# Fitting a nanobody to NrdH-redoxin

A leucine on a short helix marks this site on NrdH-redoxin from Auritidibacter. Beside it runs a strand bearing valine, isoleucine and aspartate, and nearby lies a helix with two glutamates. The binder is a nanobody of 121 residues.

Target sequence: MSTDDCAPDTPPPVLQVLVKSGCHLCEEAIATAEQIAEEFHVDCGVIDASLRPDLAERFVEEIPVLFVDGLQRDFWRIDTVRLRALLSARRPSSDRPSIEAE

Starting nanobody: QVQLQESGGGLVQAGGSLRLSCAASGTTFSYNNVGWYRQAPGKEREFVAAISRRGSTEYADSVKGRFTISRDNAKNTVYLQMNSLKPEDTAVYYCAVSSTYRGDYRNPDYWGQGTQVTVSS

Backbone model:
Amino acid sequence: MSTDDCAPDTPPPVLQVLVKSGCHLCEEAIATAEQIAEEFHVDCGVIDASLRPDLAERFVEEIPVLFVDGLQRDFWRIDTVRLRALLSARRPSSDRPSIEAE
Amino acid sequence: QVQLQESGGGLVQAGGSLRLSCAASGTTFSYNNVGWYRQAPGKEREFVAAISRRGSTEYADSVKGRFTISRDNAKNTVYLQMNSLKPEDTAVYYCAVSSTYRGDYRNPDYWGQGTQVTVSS
Repeated sequence: MSTDDCAPDTPPPVLQVLVKSGCHLCEEAIATAEQIAEEFHVDCGVIDASLRPDLAERFVEEIPVLFVDGLQRDFWRIDTVRLRALLSARRPSSDRPSIEAE
Repeated sequence: QVQLQESGGGLVQAGGSLRLSCAASGTTFSYNNVGWYRQAPGKEREFVAAISRRGSTEYADSVKGRFTISRDNAKNTVYLQMNSLKPEDTAVYYCAVSSTYRGDYRNPDYWGQGTQVTVSS
């Protein structure tokens, strides 16, 4: 676990995808977010709703949920044109809110 | 609720092999980092091996080359193949699951009950 999602002091990833078991769209959402994160040289993380019951409860009808800098920006199927536009306009090293800060 | 159940432990002679299994319910191992840890009597729990969501593996120096972690996503199960066992490997072995967005191996989110491995000389 020497990669980008392994260090305890690491800031949250720019992209995060909330997923759950038995979710038909979740693997596709993860793959899309990871591909675009690599394209823009930002980190992408996966949040298993089973390990975050607070998020599971808040977003029960919207999983998979895409977060950019801790803010919900898409759900179910990711709009790749919109995501690229968001990342192109993004200010580097601006706020790093975690989802729980919402 | 997340539940992790280890199995496959037992008594084995030095130089022997064991395969531990960790089956999960209430969580999906392929979304998470999964690790094996062990605790010998009177010692702190220590990291043994881990497999990331993306399949990268890491091992403690003391087991590198002897132990292999693997995952079967269809069975929601992680394995630890332990070869060339030594008396120093005697411990309770625990599996544990960690969120990928925190990456904190030292503080997994959920732990299994543990399975005893005893290596006799």

All complexes described here are computer models, and all outcomes are predictions rather than measurements. Numbering is sequential along each chain and follows no antibody scheme.

Initially, the nanobody's first binding loop, CDR1, lies across target Asp48, CDR2 reaches target Glu34, and CDR3 meets target Ile47 and Leu51. Every replacement is in the nanobody. Each mutant is made from and compared with the reference, the best design so far.

## 1. Positions 30 and 100

The first mutant changes serine 30 to arginine in CDR1 and threonine 100 to phenylalanine in CDR3. Ser30 has no steady contact, while Thr100 hydrogen-bonds to the backbone of target Val46.

The pair is predicted to be neutral and is not kept. Arg30 forms a salt bridge with target Glu27, but Phe100 only grazes the target. The nanobody shifts, losing CDR1 hydrogen bonds to target Lys20, Ser21 and Ser50, so gains and losses may cancel.

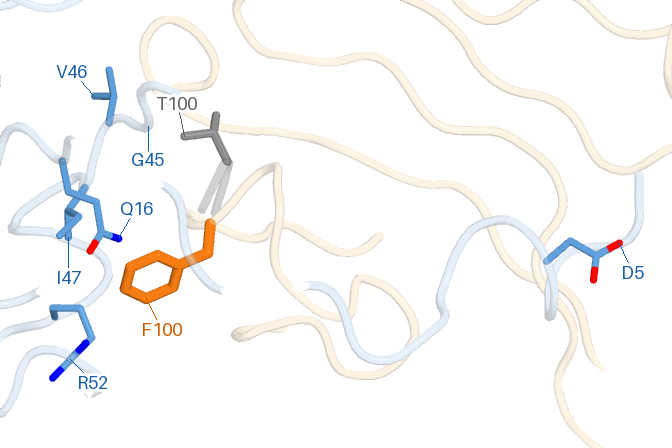
Threonine 100 to phenylalanine near target Val46, Ile47 and Arg52, with the old side chain gray, the new one orange and target residues blue. Each close-up shows one of several predicted models, with close polar atoms joined by dashes; the text goes by what most predictions agree on, which may be fewer bonds.

## 2. Position 26

Next comes glycine 26 to asparagine, where the CDR1 backbone hydrogen-bonds to target Ser50.

Predicted binding is essentially unchanged, and glycine stays. Asn26 makes the same bond, probably because a backbone contact asks little of the side chain.

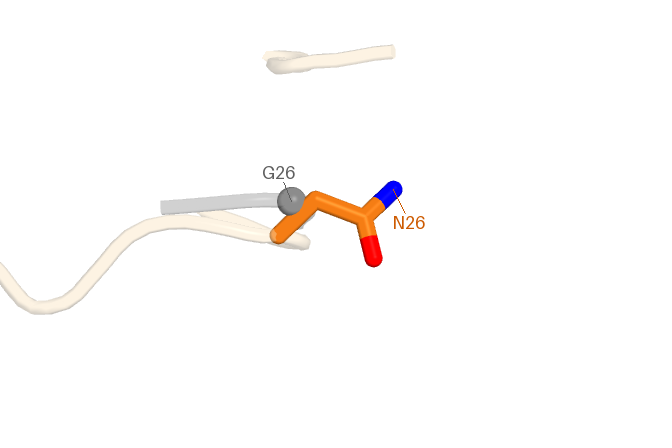
Glycine 26 to asparagine, with no target residue near enough to be drawn.

## 3. Positions 28 and 31

This CDR1 mutant combines threonine 28 to arginine with tyrosine 31 to phenylalanine. Thr28 hydrogen-bonds to target Ser21. Tyr31 rests against target Val19, Lys20, Ile30, Val46 and Asp48 and hydrogen-bonds to the Lys20 backbone.

The predicted effect is neutral, so the reference stands. Both hydrogen bonds disappear, but Arg28 leans on Ser21, Phe31 covers the same patch, and nanobody Val2 meets target Leu51. The ring at 31 seems to matter more than its hydroxyl.

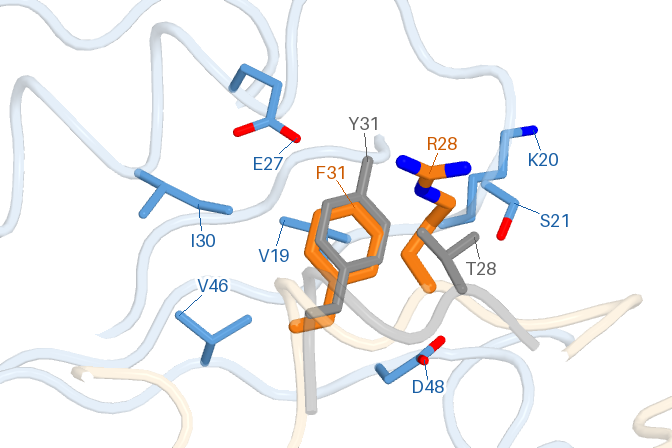
Tyrosine 31 to phenylalanine and threonine 28 to arginine, beside target Val19, Lys20, Ser21 and Ile30.

## 4. Positions 31 and 101

The replacements are tyrosine 31 to tryptophan, on that same patch, and tyrosine 101 to leucine in CDR3. Tyr101 touches target Ile47 and hydrogen-bonds to target Arg52.

Together they are predicted to strengthen binding, and this mutant becomes the reference. Trp31 covers the patch and hydrogen-bonds to target Glu27 instead of Lys20; Leu101 retains only Ile47. Nanobody Val2 reaches target Leu51 and Arg53 bonds to the target Cys44 backbone, while Thr28 loses its bond. A broad indole with a hydrogen-bond donor plausibly suits a hydrophobic patch edged by glutamate, though neither replacement is tested alone.

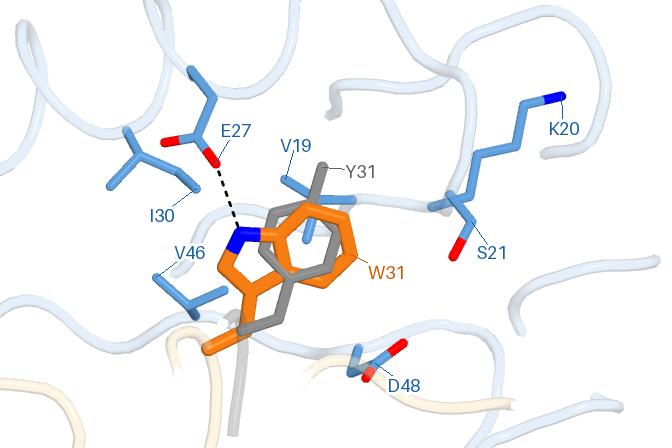
Tyrosine 31 to tryptophan among target Val19, Lys20, Glu27, Ile30 and Val46.

## 5. Positions 97 and 110

Two CDR3 residues that touch target Leu51 change together: valine 97 to leucine and tyrosine 110 to aspartate.

The result is a large predicted loss, and the mutant is discarded. No reliable binding arrangement emerges, so new contacts cannot be described. Aspartate would put charge beside a hydrophobic side chain, and the larger leucine might crowd it; either could be responsible.

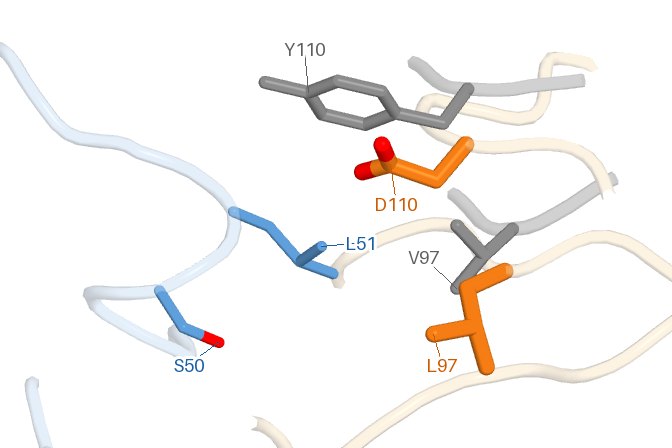
Tyrosine 110 to aspartate and valine 97 to leucine, near target Ser50 and Leu51.

## 6. Position 53

The replacement arginine 53 to histidine falls in CDR2. Arg53 forms a salt bridge with target Glu34, bonds to the Cys44 backbone and lies against Val46.

Histidine is predicted to weaken binding, so arginine remains. His53 merely brushes target Cys44, Gly45 and Val46. Shorter and mostly uncharged, it apparently cannot span the gap to the glutamate.

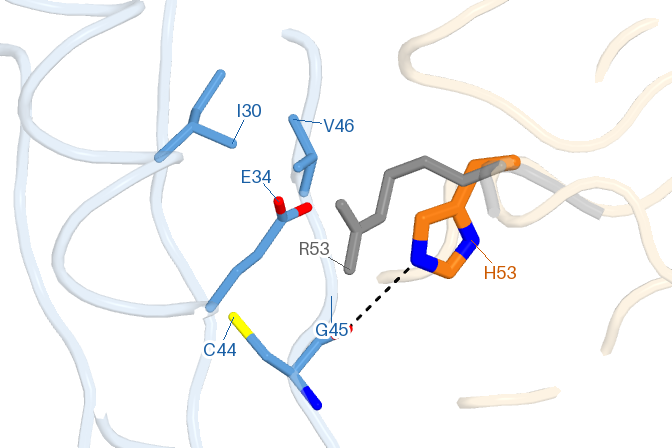
Arginine 53 to histidine beside target Glu34, Cys44 and Val46.

## 7. Positions 56 and 102

Here serine 56 to arginine in CDR2 accompanies arginine 102 to asparagine in CDR3. Ser56 has no steady contact, and Arg102 only skims target Thr10.

This pair is predicted to be beneficial, and both replacements enter the reference. Asn102 hydrogen-bonds to target Glu100, while Arg56 finds no steady partner. The new bond may help, as may positive charge in CDR2 near an acidic target, but their contributions cannot be separated.

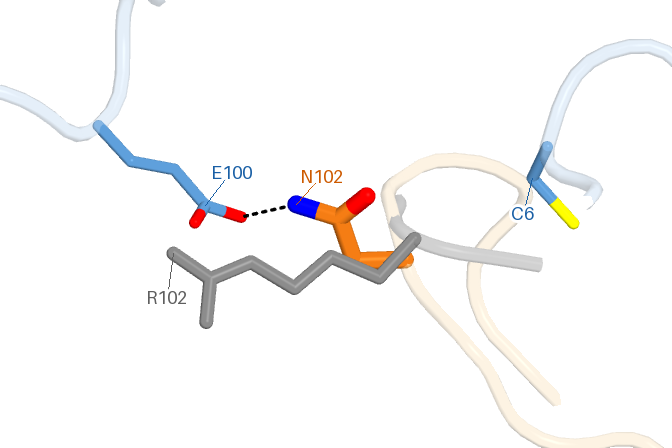
Arginine 102 to asparagine near target Cys6 and Glu100, with the old binder laid onto the new pose.

## 8. Positions 33 and 97

This mutant joins asparagine 33 to leucine in CDR1 with valine 97 to serine. Asn33 grazes target Asp4, and Val97 touches target Leu51.

The combination is predicted to impair binding severely and is dropped. Modeling yields no trustworthy placement. Serine would remove hydrophobic surface beside Leu51, and both mutants altering Val97 fare badly, but each carries another replacement that could be to blame.

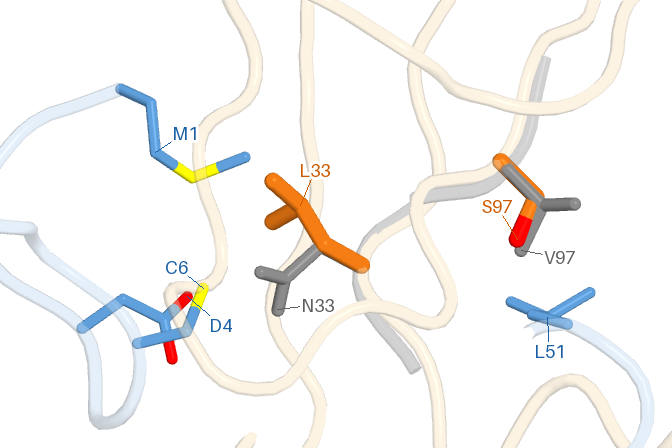
Asparagine 33 to leucine and valine 97 to serine near target Asp4 and Leu51, with the mutant laid onto the earlier design's pose.

## 9. Position 54

In CDR2, arginine 54 to lysine alters a residue that forms a salt bridge with target Asp43 and bonds to the Cys44 backbone.

A predicted loss follows, and Arg54 stays. Lys54 retains only a glancing contact with Cys44. The charge is unchanged, so arginine's branched, hydrogen-bonding tip may be what holds both partners.

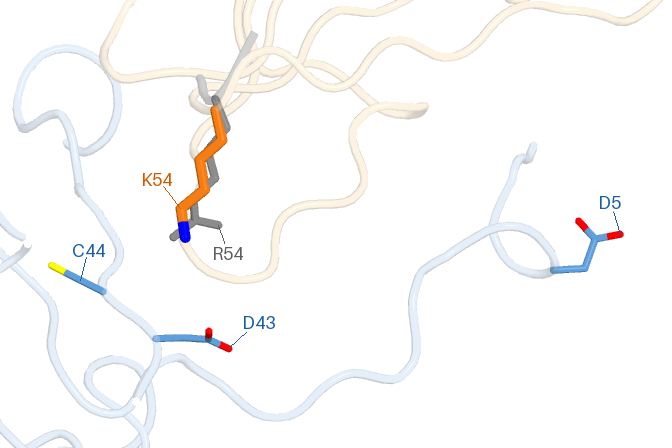
Arginine 54 to lysine near target Asp5, Asp43 and Cys44.

## 10. Positions 102 and 105

The CDR3 replacements are asparagine 102 to threonine and tyrosine 105 to leucine. Asn102 bonds to target Glu100, and Tyr105 lies against target Met1.

They are predicted to be neutral and are not adopted. Thr102 loses the bond, and nanobody Trp31 loses a contact with target Ser21. However, Leu105 spreads over target Met1, Ser2 and Thr3, and Arg56 gains a salt bridge with target Asp4, which may compensate.

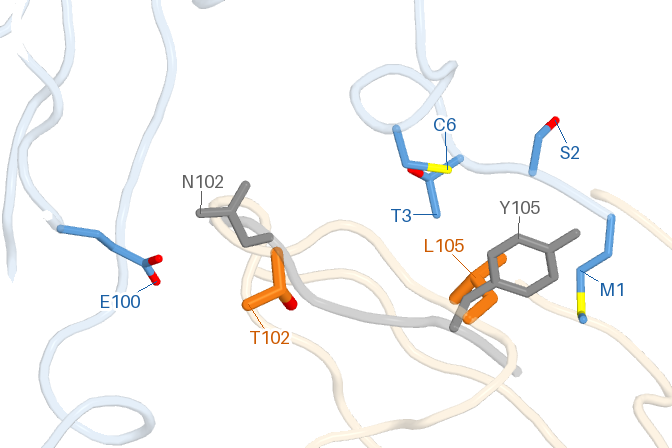
Tyrosine 105 to leucine and asparagine 102 to threonine, with target Met1, Ser2, Thr3 and Glu100.

## 11. Position 30

Now serine 30 to arginine is tested alone. Ser30 still has no steady partner.

It is predicted to destabilize the complex greatly, and serine is retained. The salt bridge with target Glu27 forms again, but the nanobody moves and its Arg54 loses the bond to the target Cys44 backbone. Reaching the glutamate may pull other contacts out of line. The neutral result in mutant 1 came with Phe100 and a different reference.

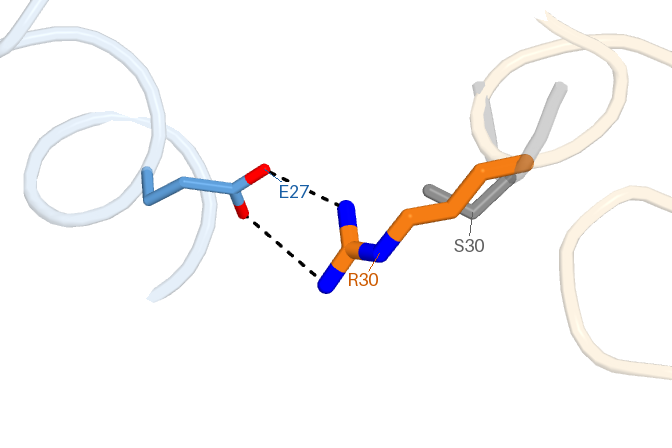
Serine 30 to arginine beside target Glu27.

## 12. Position 103

The replacement glycine 103 to alanine adds a methyl group to a CDR3 residue that brushes target Cys6.

Alanine is predicted to improve binding and joins the reference. The contacts do not explain why: Ala103 has no steady partner, nanobody Gly26 loses its bond to target Ser50, and Trp31 loses target Ser21. Alanine restricts the backbone more than glycine does, so it may steady the loop.

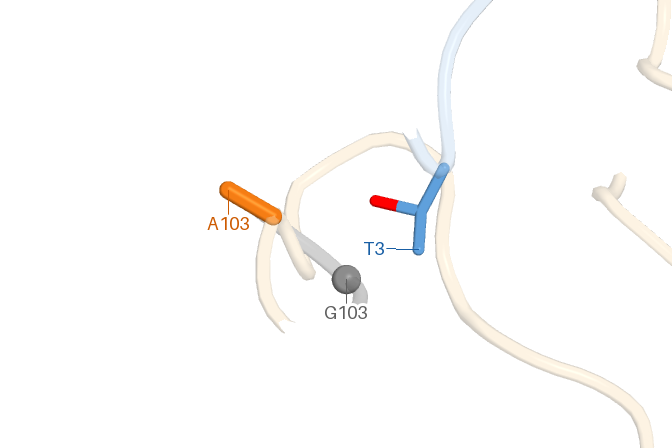
Glycine 103 to alanine near target Thr3.

## 13. Positions 33 and 103

Here asparagine 33 to aspartate is paired with alanine 103 to glycine. Asn33 now rests against target Thr3, while Ala103 has no lasting contact.

The mutant is predicted to be strongly deleterious and is set aside. Neither new residue engages the target. The nanobody shifts, gaining CDR1 bonds to target Asp48 and Ser50 but losing, among other contacts, the salt bridge from Arg54 to target Asp43. Repulsion from target Asp4 and Asp5 may compound the removal of the favorable alanine.

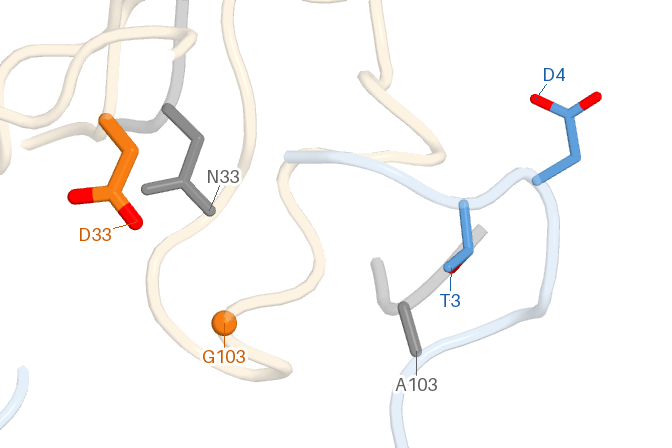
Asparagine 33 to aspartate and alanine 103 to glycine, near target Thr3 and Asp4.

## 14. Position 30

The replacement serine 30 to arginine returns, now alongside Ala103, with the serine still lacking a steady contact.

The predicted loss is again large, and the reference holds. Arg30 pairs with target Glu27 and the nanobody shifts. CDR1 gains contacts with target Ser21 and Ser50, but Arg54 loses its salt bridge with target Asp43. A new ion pair can apparently cost more than it brings.

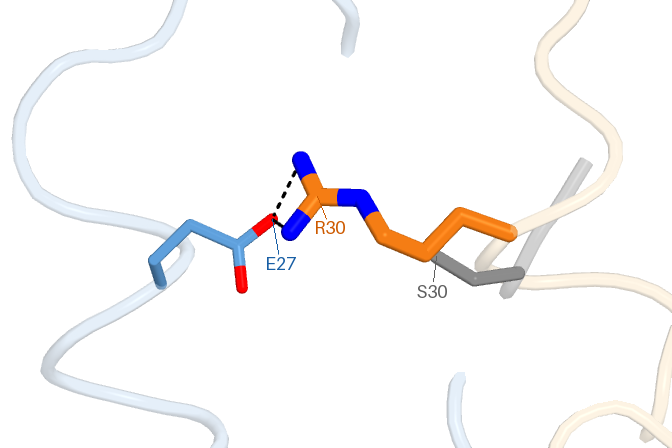
Serine 30 to arginine, shown with target Glu27.

## 15. Position 33

This mutant carries only asparagine 33 to arginine, at the contact with target Thr3.

The change is predicted to be neutral, and asparagine stays. Arg33 just grazes target Cys6 and forms no salt bridge with the nearby aspartates. The Thr3 contact thus appears dispensable.

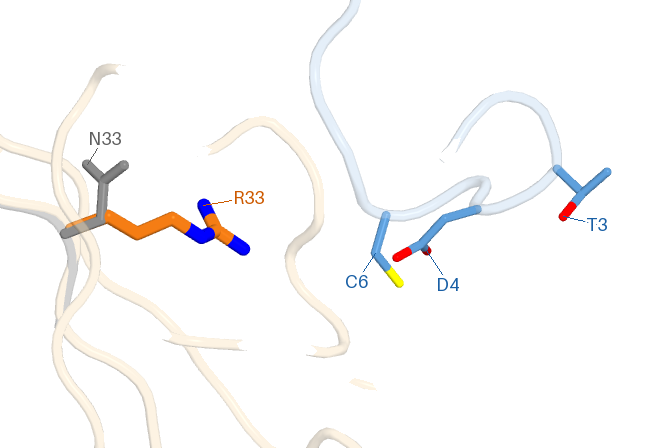
Asparagine 33 to arginine near target Thr3, Asp4 and Cys6.

## 16. Positions 31 and 99

The replacements are tryptophan 31 to tyrosine and, in CDR3, serine 99 to valine. Trp31 covers its patch, now including target Cys26, and bonds to target Glu27. Ser99 touches target Leu51.

The pair is predicted to weaken binding sharply and is not kept. Tyr31 gives up target Cys26, Glu27 and Val46, while Val99 meets target Ile47, Leu51 and Arg52. The nanobody shifts, gaining CDR1 hydrogen bonds but breaking the salt bridge from Arg54 to target Asp43. The smaller ring, crowding by valine, or both could be the cause.

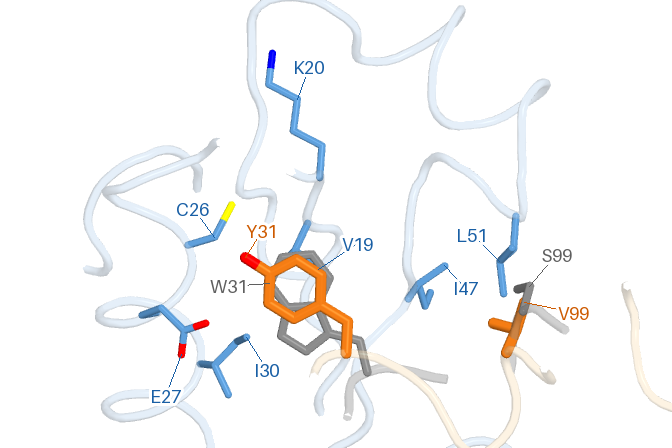
Tryptophan 31 to tyrosine and serine 99 to valine, with target Val19, Glu27, Ile30, Ile47 and Leu51.

## 17. Positions 54 and 110

Here arginine 54 to lysine accompanies tyrosine 110 to phenylalanine. Arg54 now forms salt bridges with target Asp5 and Asp43 and bonds to the Cys44 backbone. Tyr110 lies against target Leu51.

Little change in binding is predicted, so the reference is unaltered. Phe110 preserves the Leu51 contact, suggesting that the hydroxyl is unnecessary. Lys54 only skims Asp43 and Cys44, and the contacts do not explain why lysine is tolerated here but not in mutant 9.

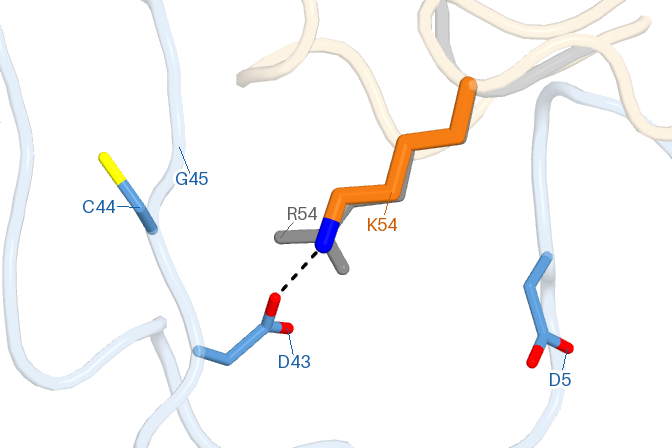
Arginine 54 to lysine near target Asp5, Asp43, Cys44 and Gly45.

## The resulting design

The best design is mutant 12, carrying Trp31, Arg56, Leu101, Asn102 and Ala103. It is predicted to bind far better than the starting nanobody, and its interface is modeled with confidence.

Final nanobody: QVQLQESGGGLVQAGGSLRLSCAASGTTFSWNNVGWYRQAPGKEREFVAAISRRGRTEYADSVKGRFTISRDNAKNTVYLQMNSLKPEDTAVYYCAVSSTLNADYRNPDYWGQGTQVTVSS

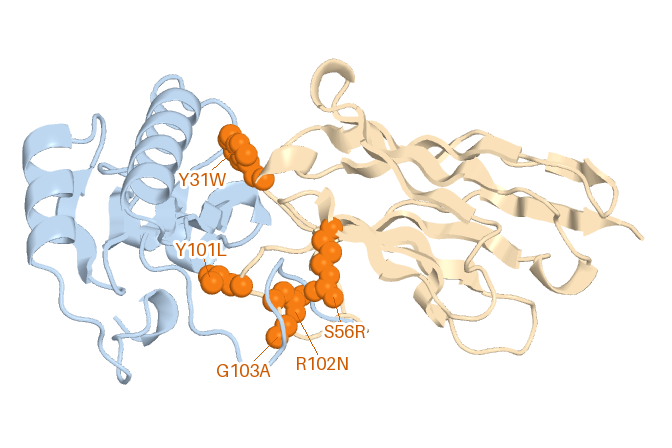
The whole final complex, with the target pale blue, the binder pale orange and side chains that differ from the start as orange spheres.

## What the predictions favor

The predictions favor a large aromatic residue at nanobody position 31, covering target Val19, Ile30 and Val46, with tryptophan also bonding to target Glu27. Around target Leu51 they favor a nonpolar cluster of nanobody Val2, Val97 and an aromatic ring at 110, with a small Ser99 alongside. Nanobody Thr27 and Asn32 supply hydrogen bonds to target Asp48, and Leu101 lies against target Ile47.

Target Glu34, Asp43 and Asp5 suit long cationic side chains: arginine at nanobody position 53 and, less consistently, at 54. Alanine is preferred to glycine at 103, perhaps for loop shape. Arg56 and Asn102 are supported only as a pair.

The predictions discourage histidine at 53 and arginine at 30, despite the latter's salt bridge. On evidence from paired replacements, they also caution against altering Val97, enlarging Ser99, or placing aspartate at 33 or 110. Above all, they favor keeping the nanobody seated, since the large predicted losses all come with a shifted or unresolved placement.